The starting design was a nanobody modelled against a putative superoxide reductase, with all three of its complementarity-determining regions (CDRs) resting on a patch of strands and loops.

The target sequence was: MKLSDFIKTEDFKKEKHVPVIEAPEKVKKDEKVQIVVTVGKEIPHPNTTEHHIRWIKVFFQPDGDPYVYEVGRYEFNAHGESVQGPNIGAVYTEPTVTTVVKLNRSGTIIALSYCNIHGLWESSQKITVEE

The starting nanobody was: EVQLLESGGGEVQPGGSLRLSCAASGFTLWVFAMSWYRQAPGKQREWVSTIAWDGDTDYAESVKGRFTISRDNAKNTLYLQMSSLRAEDTAVYYCAKSKQGAVQDSGNEEEIRYWGQGTLVTVKP

Modelled complex:
Amino acid sequence: MKLSDFIKTEDFKKEKHVPVIEAPEKVKKDEKVQIVVTVGKEIPHPNTTEHHIRWIKVFFQPDGDPYVYEVGRYEFNAHGESVQGPNIGAVYTEPTVTTVVKLNRSGTIIALSYCNIHGLWESSQKITVEE
Amino acid sequence: EVQLLESGGGEVQPGGSLRLSCAASGFTLWVFAMSWYRQAPGKQREWVSTIAWDGDTDYAESVKGRFTISRDNAKNTLYLQMSSLRAEDTAVYYCAKSKQGAVQDSGNEEEIRYWGQGTLVTVKP
Repeated sequence: MKLSDFIKTEDFKKEKHVPVIEAPEKVKKDEKVQIVVTVGKEIPHPNTTEHHIRWIKVFFQPDGDPYVYEVGRYEFNAHGESVQGPNIGAVYTEPTVTTVVKLNRSGTIIALSYCNIHGLWESSQKITVEE
Repeated sequence: EVQLLESGGGEVQPGGSLRLSCAASGFTLWVFAMSWYRQAPGKQREWVSTIAWDGDTDYAESVKGRFTISRDNAKNTLYLQMSSLRAEDTAVYYCAKSKQGAVQDSGNEEEIRYWGQGTLVTVKP
């Protein structure tokens, strides 16, 4: 048994846990590229003290490279906690990530998200880098 | 799925102003380069303006100084403010979503992933 046996994916129109990647399909080499990743884009995910998206990690797998490289780790740390009790606090961290990278080779953007109740979910999207 | 819905077209006198809107759904507008194109009767569609993910803008020479492209990210809406309108500005105006995020290759229709249905602007003689 491996961790990869428990990482799930699905059509984001049917499953709220799937991280949705938005990025340009094509960019020029060394151009700044914005990547947005959202959980609950089509079907909203709960955001409560007891049930939420804890983090998203983003990776890039360059074409022809046997490894992935971590772009970033994004923790969502506030979920309505307060000294007066759960779900009445002032801050709820929404499960959306915005990051900017430069790429010098085509490859695959990979997102991994964690729901504290429903576990690990992944998605991927190709991006073409032109000269 | 992805939809682009233009509005705000109509008739104006020469020298007048109009603001066009393009409501986007099915994607996050400010991740991508967004453009306005136009097509006059009997002419080929031509590029008007582009706004990039980072807010950089570019304009066709024929509209520079008269048109302003902008967006409202909270409303997921693209705008074209047109002023000092002339008869040659009469056209159907199209909102367009690029495959790219930046302004490079502006005016290359092969880089457009989705088109709106268009809104008519008529500048009276």

Every structure and every verdict on binding here came from computation, with no experimental measurement behind it. Residues are numbered sequentially along each chain, rather than by an antibody scheme.

In CDR1, T28 hydrogen-bonded to target E22 and K41, W30 lay against target Q34, V36 and T98, and V31 and F32 together covered the target's stretch from E22 to P24. In CDR2, W53 leaned on target K32, Q34 and V100. CDR3 paired the backbone of K99 with that of target E25, while its D105, E111 and R113 formed salt bridges with target K28, K26 and E25, respectively. Each step altered the best design so far, called the incumbent, and was judged against it.

The first step, F32R+E111Y, scored far below the starting design. Binder F32 had rested on target A23 and P24, and E111 had paired with target K26. The variant could not be placed reliably, so its contacts were unknown. Putting a charge against small nonpolar residues and removing the partner of a lysine were both plausible costs, but their effects could not be separated.

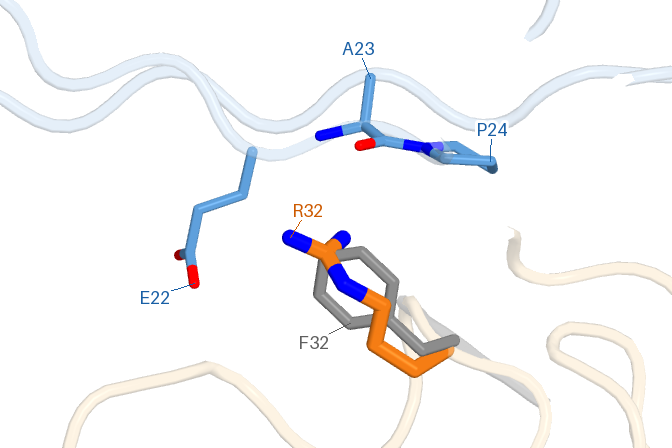
F32R is overlaid on the earlier pose near target E22, A23 and P24, with the old side chain gray, the new one orange and target residues blue. In every panel, a dashed line is a polar contact in that particular model; the text follows the consensus of the predictions, so the two can differ.

W30L+K99M came next and left predicted affinity about where it was. Leucine kept the backbone hydrogen bond to target Q34 but gave up the tryptophan's packing. Methionine preserved the backbone pairing with target E25 and also reached target K26. Elsewhere, binder V31 gained contact with target P24, while T28 lost its side-chain hydrogen bonds. Gains and losses may have cancelled, and the starting design remained the incumbent.

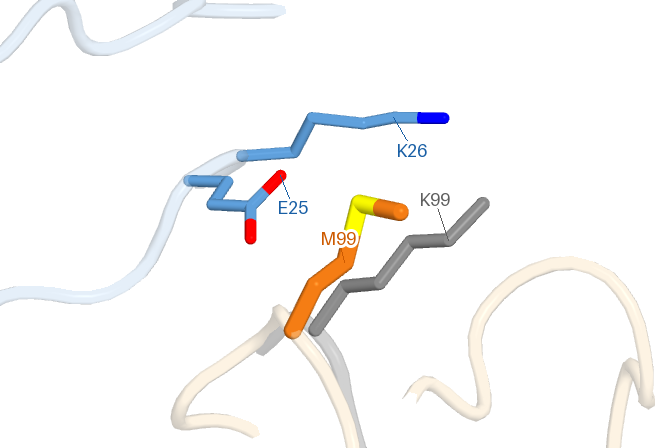
K99M is shown beside target E25 and K26.

With W30N+R113S, predicted affinity rose, and both replacements were carried forward. N30 retained the backbone hydrogen bond to target Q34 without the packing of the large ring. S113 made no lasting contact where arginine had bridged to target E25, and binder T28 lost its hydrogen bond to target K41. These losses did not explain the improvement, although they showed that the design could do without a bulky side chain at position 30.

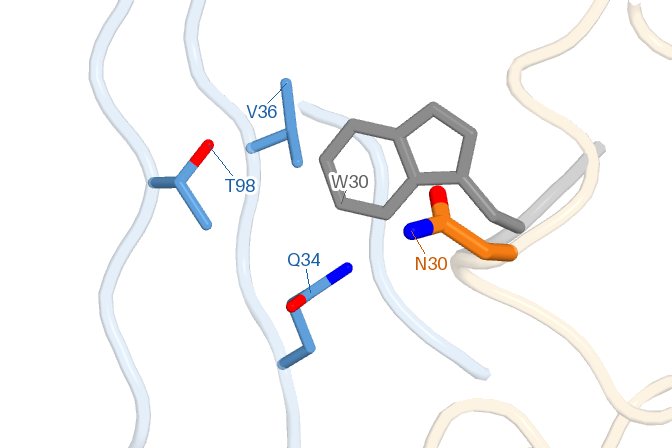
W30N appears with target Q34, V36 and T98.

F32W+A102K was predicted to destabilize the complex severely. Tryptophan still lay on target A23 and P24, but K102, in CDR3, only grazed target E31, against which alanine had been seated. Binder Q104 gained a hydrogen bond to target K28, and E111 lost its salt bridge to target K26. One reading was that the extra bulk at either site disturbed the fit of CDR3. Neither replacement was kept.

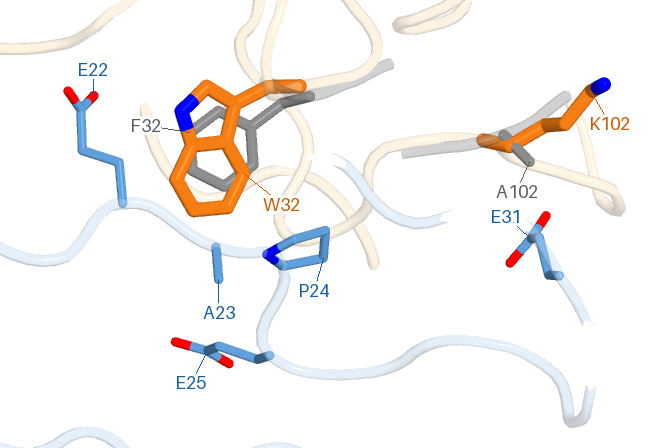
F32W and A102K are drawn with target E22 through E25 and E31.

The step to F32G+E111D scored far below the incumbent. No dependable binding geometry emerged, so only the old contacts offered clues. Glycine removed the entire side chain that had covered target A23 and P24, and would also make CDR1 more flexible. Aspartate kept the negative charge suited to target K26 but shortened its reach, a reminder that salt bridges depend on distance as well as charge.

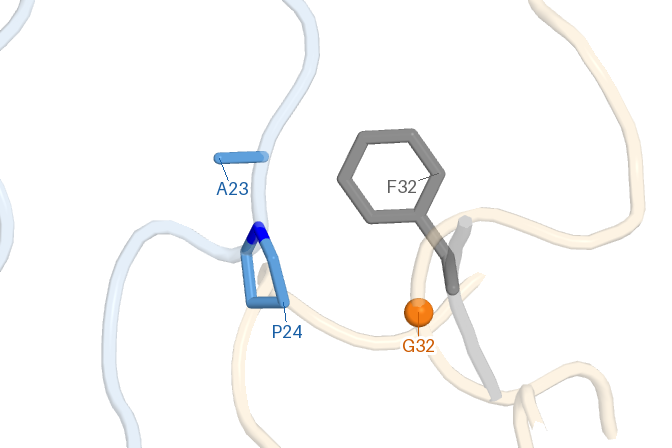
F32G is superimposed on the earlier pose beside target A23 and P24.

Predicted affinity fell steeply with T28I+D105E. In the incumbent, binder T28 had hydrogen-bonded to target E22 through both backbone and side chain, while D105 sat near the similarly charged target E130. The variant's placement was too uncertain to interpret. Isoleucine lacks threonine's hydroxyl, and the longer glutamate might have brought the negative charges closer, so either could have contributed.

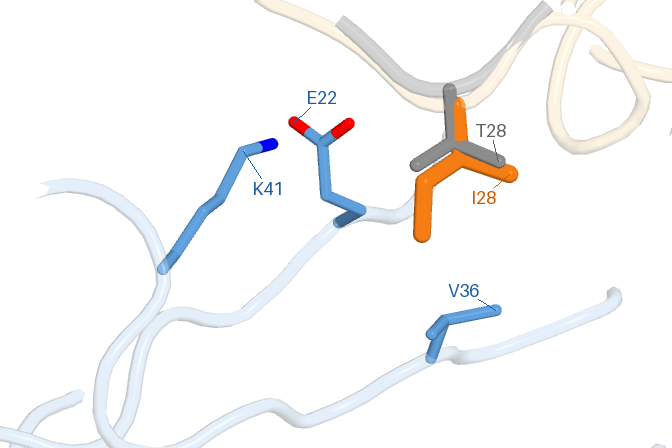
T28I is shown among target E22, V36 and K41.

V31H+F32S was predicted to be very harmful. These CDR1 neighbours had formed a continuous nonpolar surface, with V31 against target E22, A23 and V36 and F32 against target A23 and P24. The variant found no convincing position on the target. Histidine is larger and more polar than valine, and serine far smaller than phenylalanine, so together they probably spoiled the close fit over this patch.

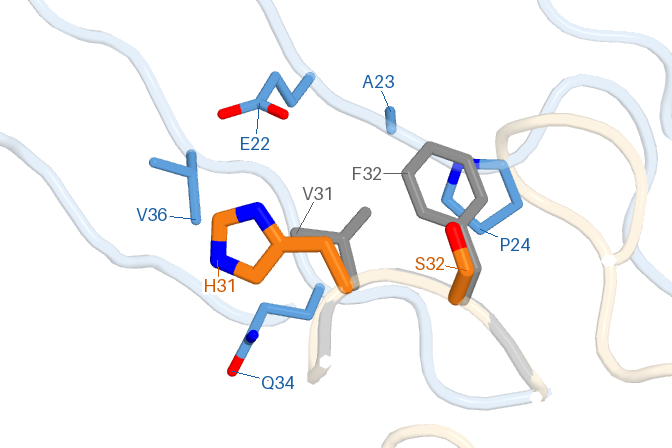
V31H and F32S are laid over the earlier pose with target E22, A23, P24, Q34 and V36.

F32L+E111R scored well below the incumbent, by another large margin. Leucine preserved hydrophobic character over target A23 and P24 but lacked a flat aromatic face, which often stacks well on proline. Arginine put a positive charge where glutamate had attracted target K26. Poorer packing and repulsion were both reasonable suspects, though there was no trustworthy model of the complex in which to check them.

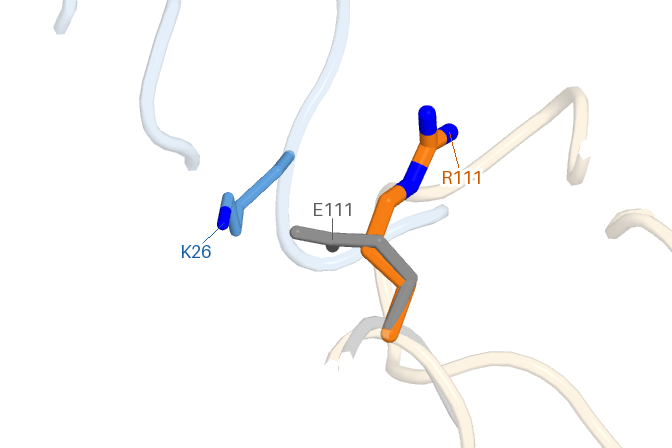
E111R is placed on the earlier pose next to target K26.

After V31S+W53K, predicted affinity fell sharply. Serine reduced the nonpolar surface that valine had offered to target A23 and V36. Lysine replaced the broad CDR2 ring that had spanned target K32, Q34 and V100, bringing a positive charge to a site that already had a lysine. The new contacts could not be established, but weakening the packing of two loops at once was a likely cause.

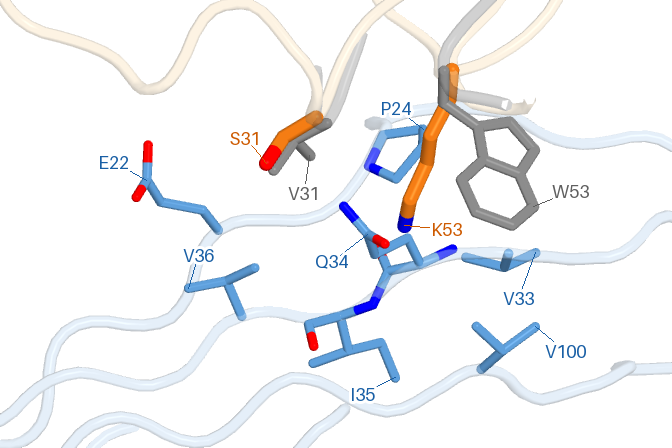
V31S and W53K are overlaid on the earlier pose near target E22, P24, Q34, V36 and V100.

F32N+K99Y was predicted to destabilize the complex greatly. N32 only brushed target P24 and E25, in place of phenylalanine's snug contact with A23 and P24. Y99 extended the backbone pairing and packing from target E25 to K26, and binder K97 gained a salt bridge to E25, but E111 lost its bridge to K26. The added contacts apparently could not make up for those surrendered.

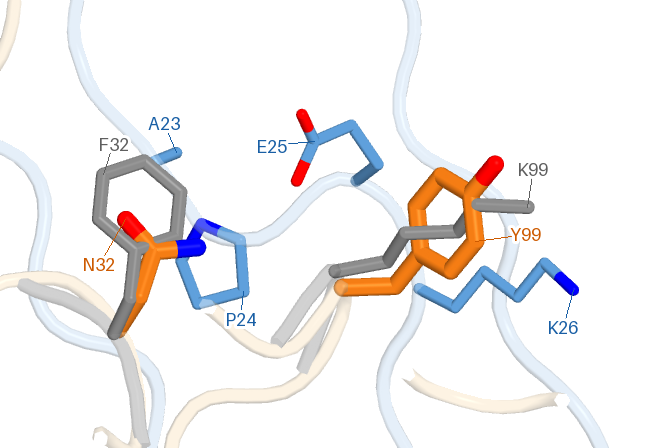
K99Y and F32N appear with target A23, P24, E25 and K26.

W53Y+A102R scored far below the incumbent, which still carried only W30N+R113S. Tyrosine touched target K32 and Q34 and hydrogen-bonded to the K32 backbone, but no longer reached target V100. R102 formed a salt bridge with target E31, and binder N30 gained a hydrogen bond to target Q34, while E111 again parted from target K26. The smaller ring or a shift in CDR3 may have outweighed an attractive new charge pair.

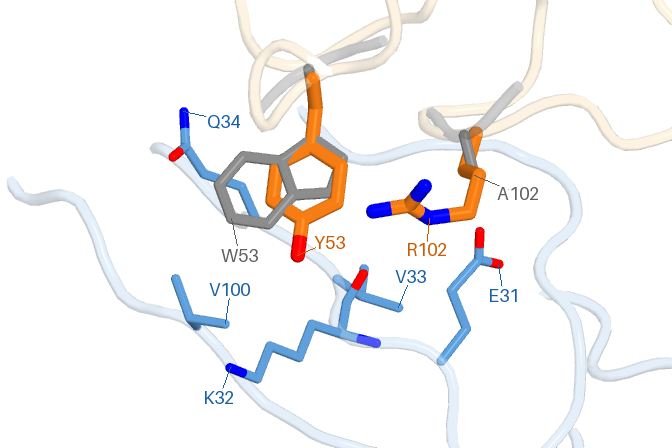
W53Y and A102R are shown with target E31, K32, Q34 and V100.

Q100T+Q104R, both in CDR3, was predicted to stabilize the complex and became the incumbent. Binder T100 lay against target K26, as glutamine had. R104 kept the contact with target K28 and added both packing and a salt bridge with target E31. That pairing seemed the likeliest benefit, even with the positive charge of K28 nearby, although the threonine's share could not be isolated.

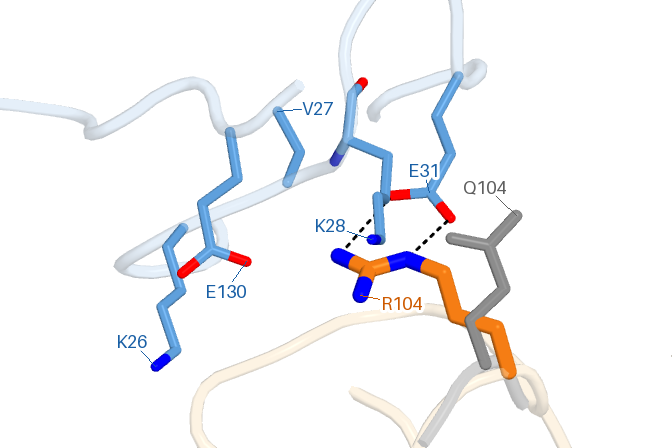
Q104R is drawn among target K26, V27, K28, E31 and E130.

The CDR1 pair G26S+V31Y was predicted to be strongly harmful. Binder G26 had only skimmed target K41, and serine made no consistent contact. Y31 still met target E22 and V36 but lost A23. Other contacts shifted too: binder T28, F32 and K99 gained interactions with target K41, E22 and K26, respectively, while N30 lost its backbone bond to target Q34 and W53 came away from target K32. The pattern suggested that tyrosine was too large for valine's place and had displaced the neighbouring residues.

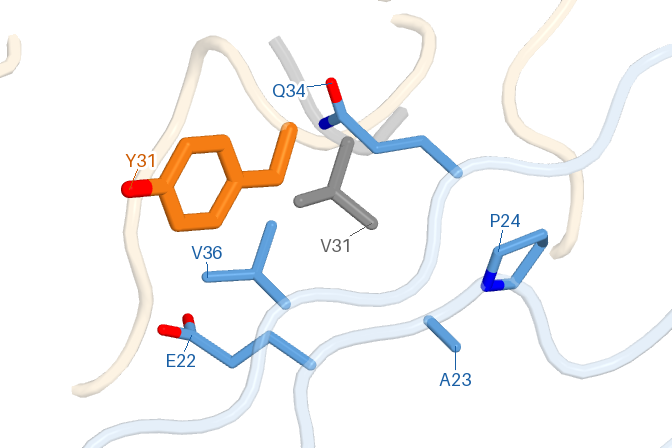
V31Y is shown against target E22, A23, P24, Q34 and V36.

N30G+R104H was predicted to be harmless, scoring about level with the incumbent, and was not adopted. Glycine maintained the hydrogen bond to target Q34, which ran through the binder's backbone and needed no side chain. Histidine stayed against target K28 and exchanged the salt bridge with target E31 for a hydrogen bond. Being mostly neutral, it may have traded some attraction to E31 for less repulsion from K28.

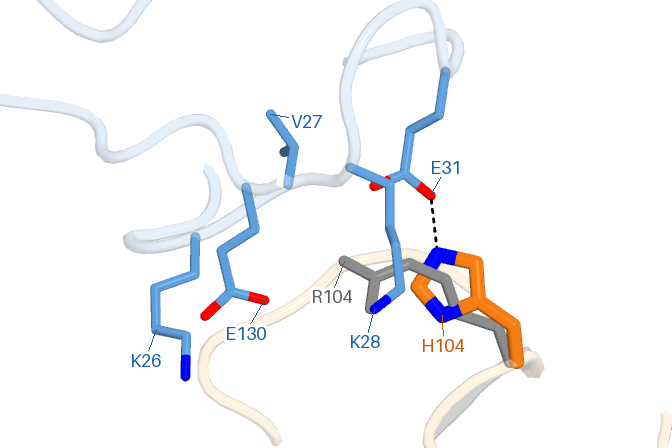
R104H appears beside target K26, V27, K28, E31 and E130.

G101N+S113R scored above the incumbent and took its place. In CDR3, glycine had hardly reached target P24, whereas asparagine settled against it and hydrogen-bonded to the backbone of target K32. Arginine restored the original salt bridge to target E25, and binder N30 gained a hydrogen bond to target Q34. Either replacement could have helped. The result also cautioned against crediting R113S for the earlier gain it had shared with W30N.

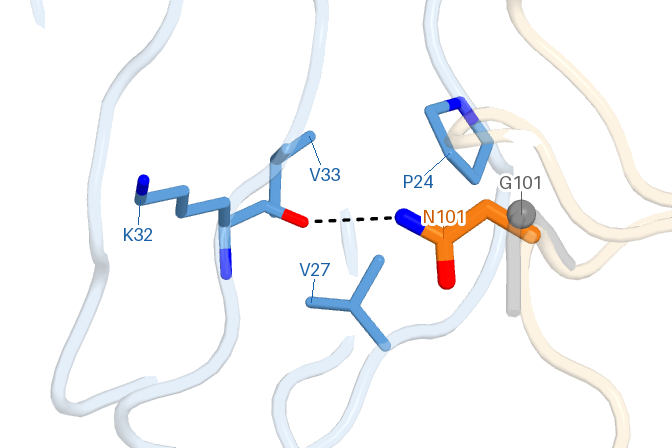
G101N is drawn with target P24, V27, K32 and V33.

Predicted affinity held roughly steady with G26S+R104K, and the incumbent stayed. Binder S26 made only glancing contact with target E22, K41 and E42. K104 lay against target K28 without bridging to E31, and binder D105 came near the like charge of target E130. The bridge from position 104 therefore looked dispensable in this setting. Tolerance of G26S here also pointed to V31Y as the more likely problem in their earlier pairing.

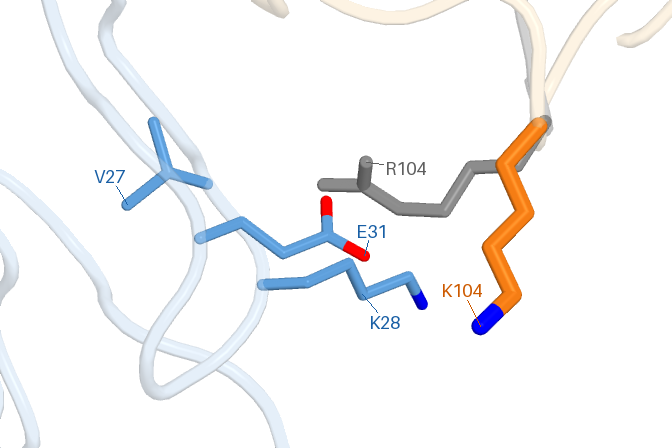
R104K is shown near target V27, K28 and E31.

With T100V+R113Y, predicted affinity fell, and the pair was set aside. Valine, similar in shape to threonine, kept the contact with target K26. Tyrosine made little contact with target E25, where arginine had formed a salt bridge, and binder R104 now sat close to the positive charge of target K28. The lost bridge was the most visible explanation, though removing threonine's hydroxyl might also have mattered.

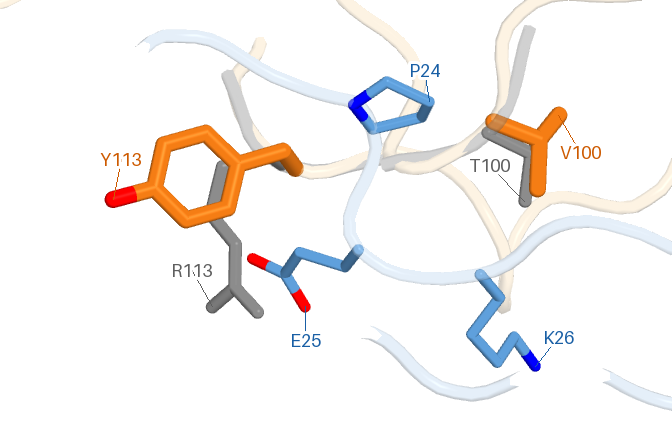
T100V and R113Y appear with target P24, E25 and K26.

The best design overall carried W30N+Q100T+G101N+Q104R, with position 113 returned to its original arginine. It scored far above the start, and its interface was predicted with confidence.

Its sequence was: EVQLLESGGGEVQPGGSLRLSCAASGFTLNVFAMSWYRQAPGKQREWVSTIAWDGDTDYAESVKGRFTISRDNAKNTLYLQMSSLRAEDTAVYYCAKSKTNAVRDSGNEEEIRYWGQGTLVTVKP

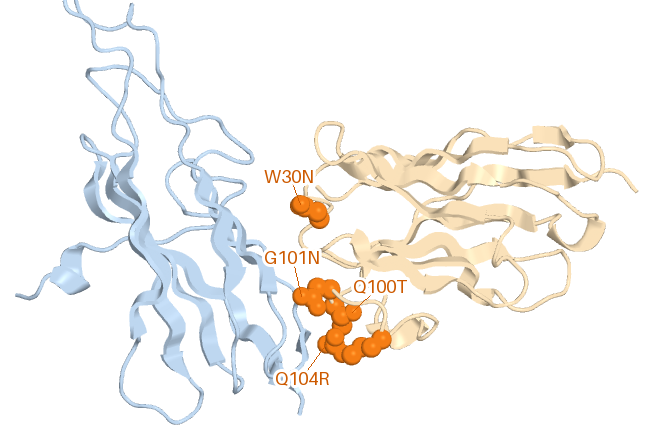
The whole final complex shows the target in pale blue and the binder in pale orange, with side chains that differ from the start as orange spheres.

Taken together, the predictions favored a closely fitted nonpolar centre: a compact V31 against target E22, A23 and V36, the ring of F32 over target A23 and P24, and a broad W53 across target K32, Q34 and V100. Every variant that altered one of these binder residues scored far lower, even with a conservative replacement, although each carried a second change as well.

Around that centre, they favored polar side chains with matching partners: binder T28 for target E22, N30 for target Q34, and N101 for the backbone of target K32. Binder K99 supplied backbone pairing with target E25, which survived changes of side chain, and T100 rested on target K26. The preferred charges were complementary, with acidic E111 facing target K26 and basic R113 and R104 facing target E25 and E31. Binder positions 30 and 104 appeared the more forgiving, with glycine tolerated at the former and histidine or lysine at the latter.

The predictions argued against enlarging, shrinking or adding polarity to the central side chains, and against disturbing the bridge from binder E111 to target K26, whose loss repeatedly accompanied large falls. Extra contacts elsewhere did not rescue predicted affinity in any variant that gave up those features.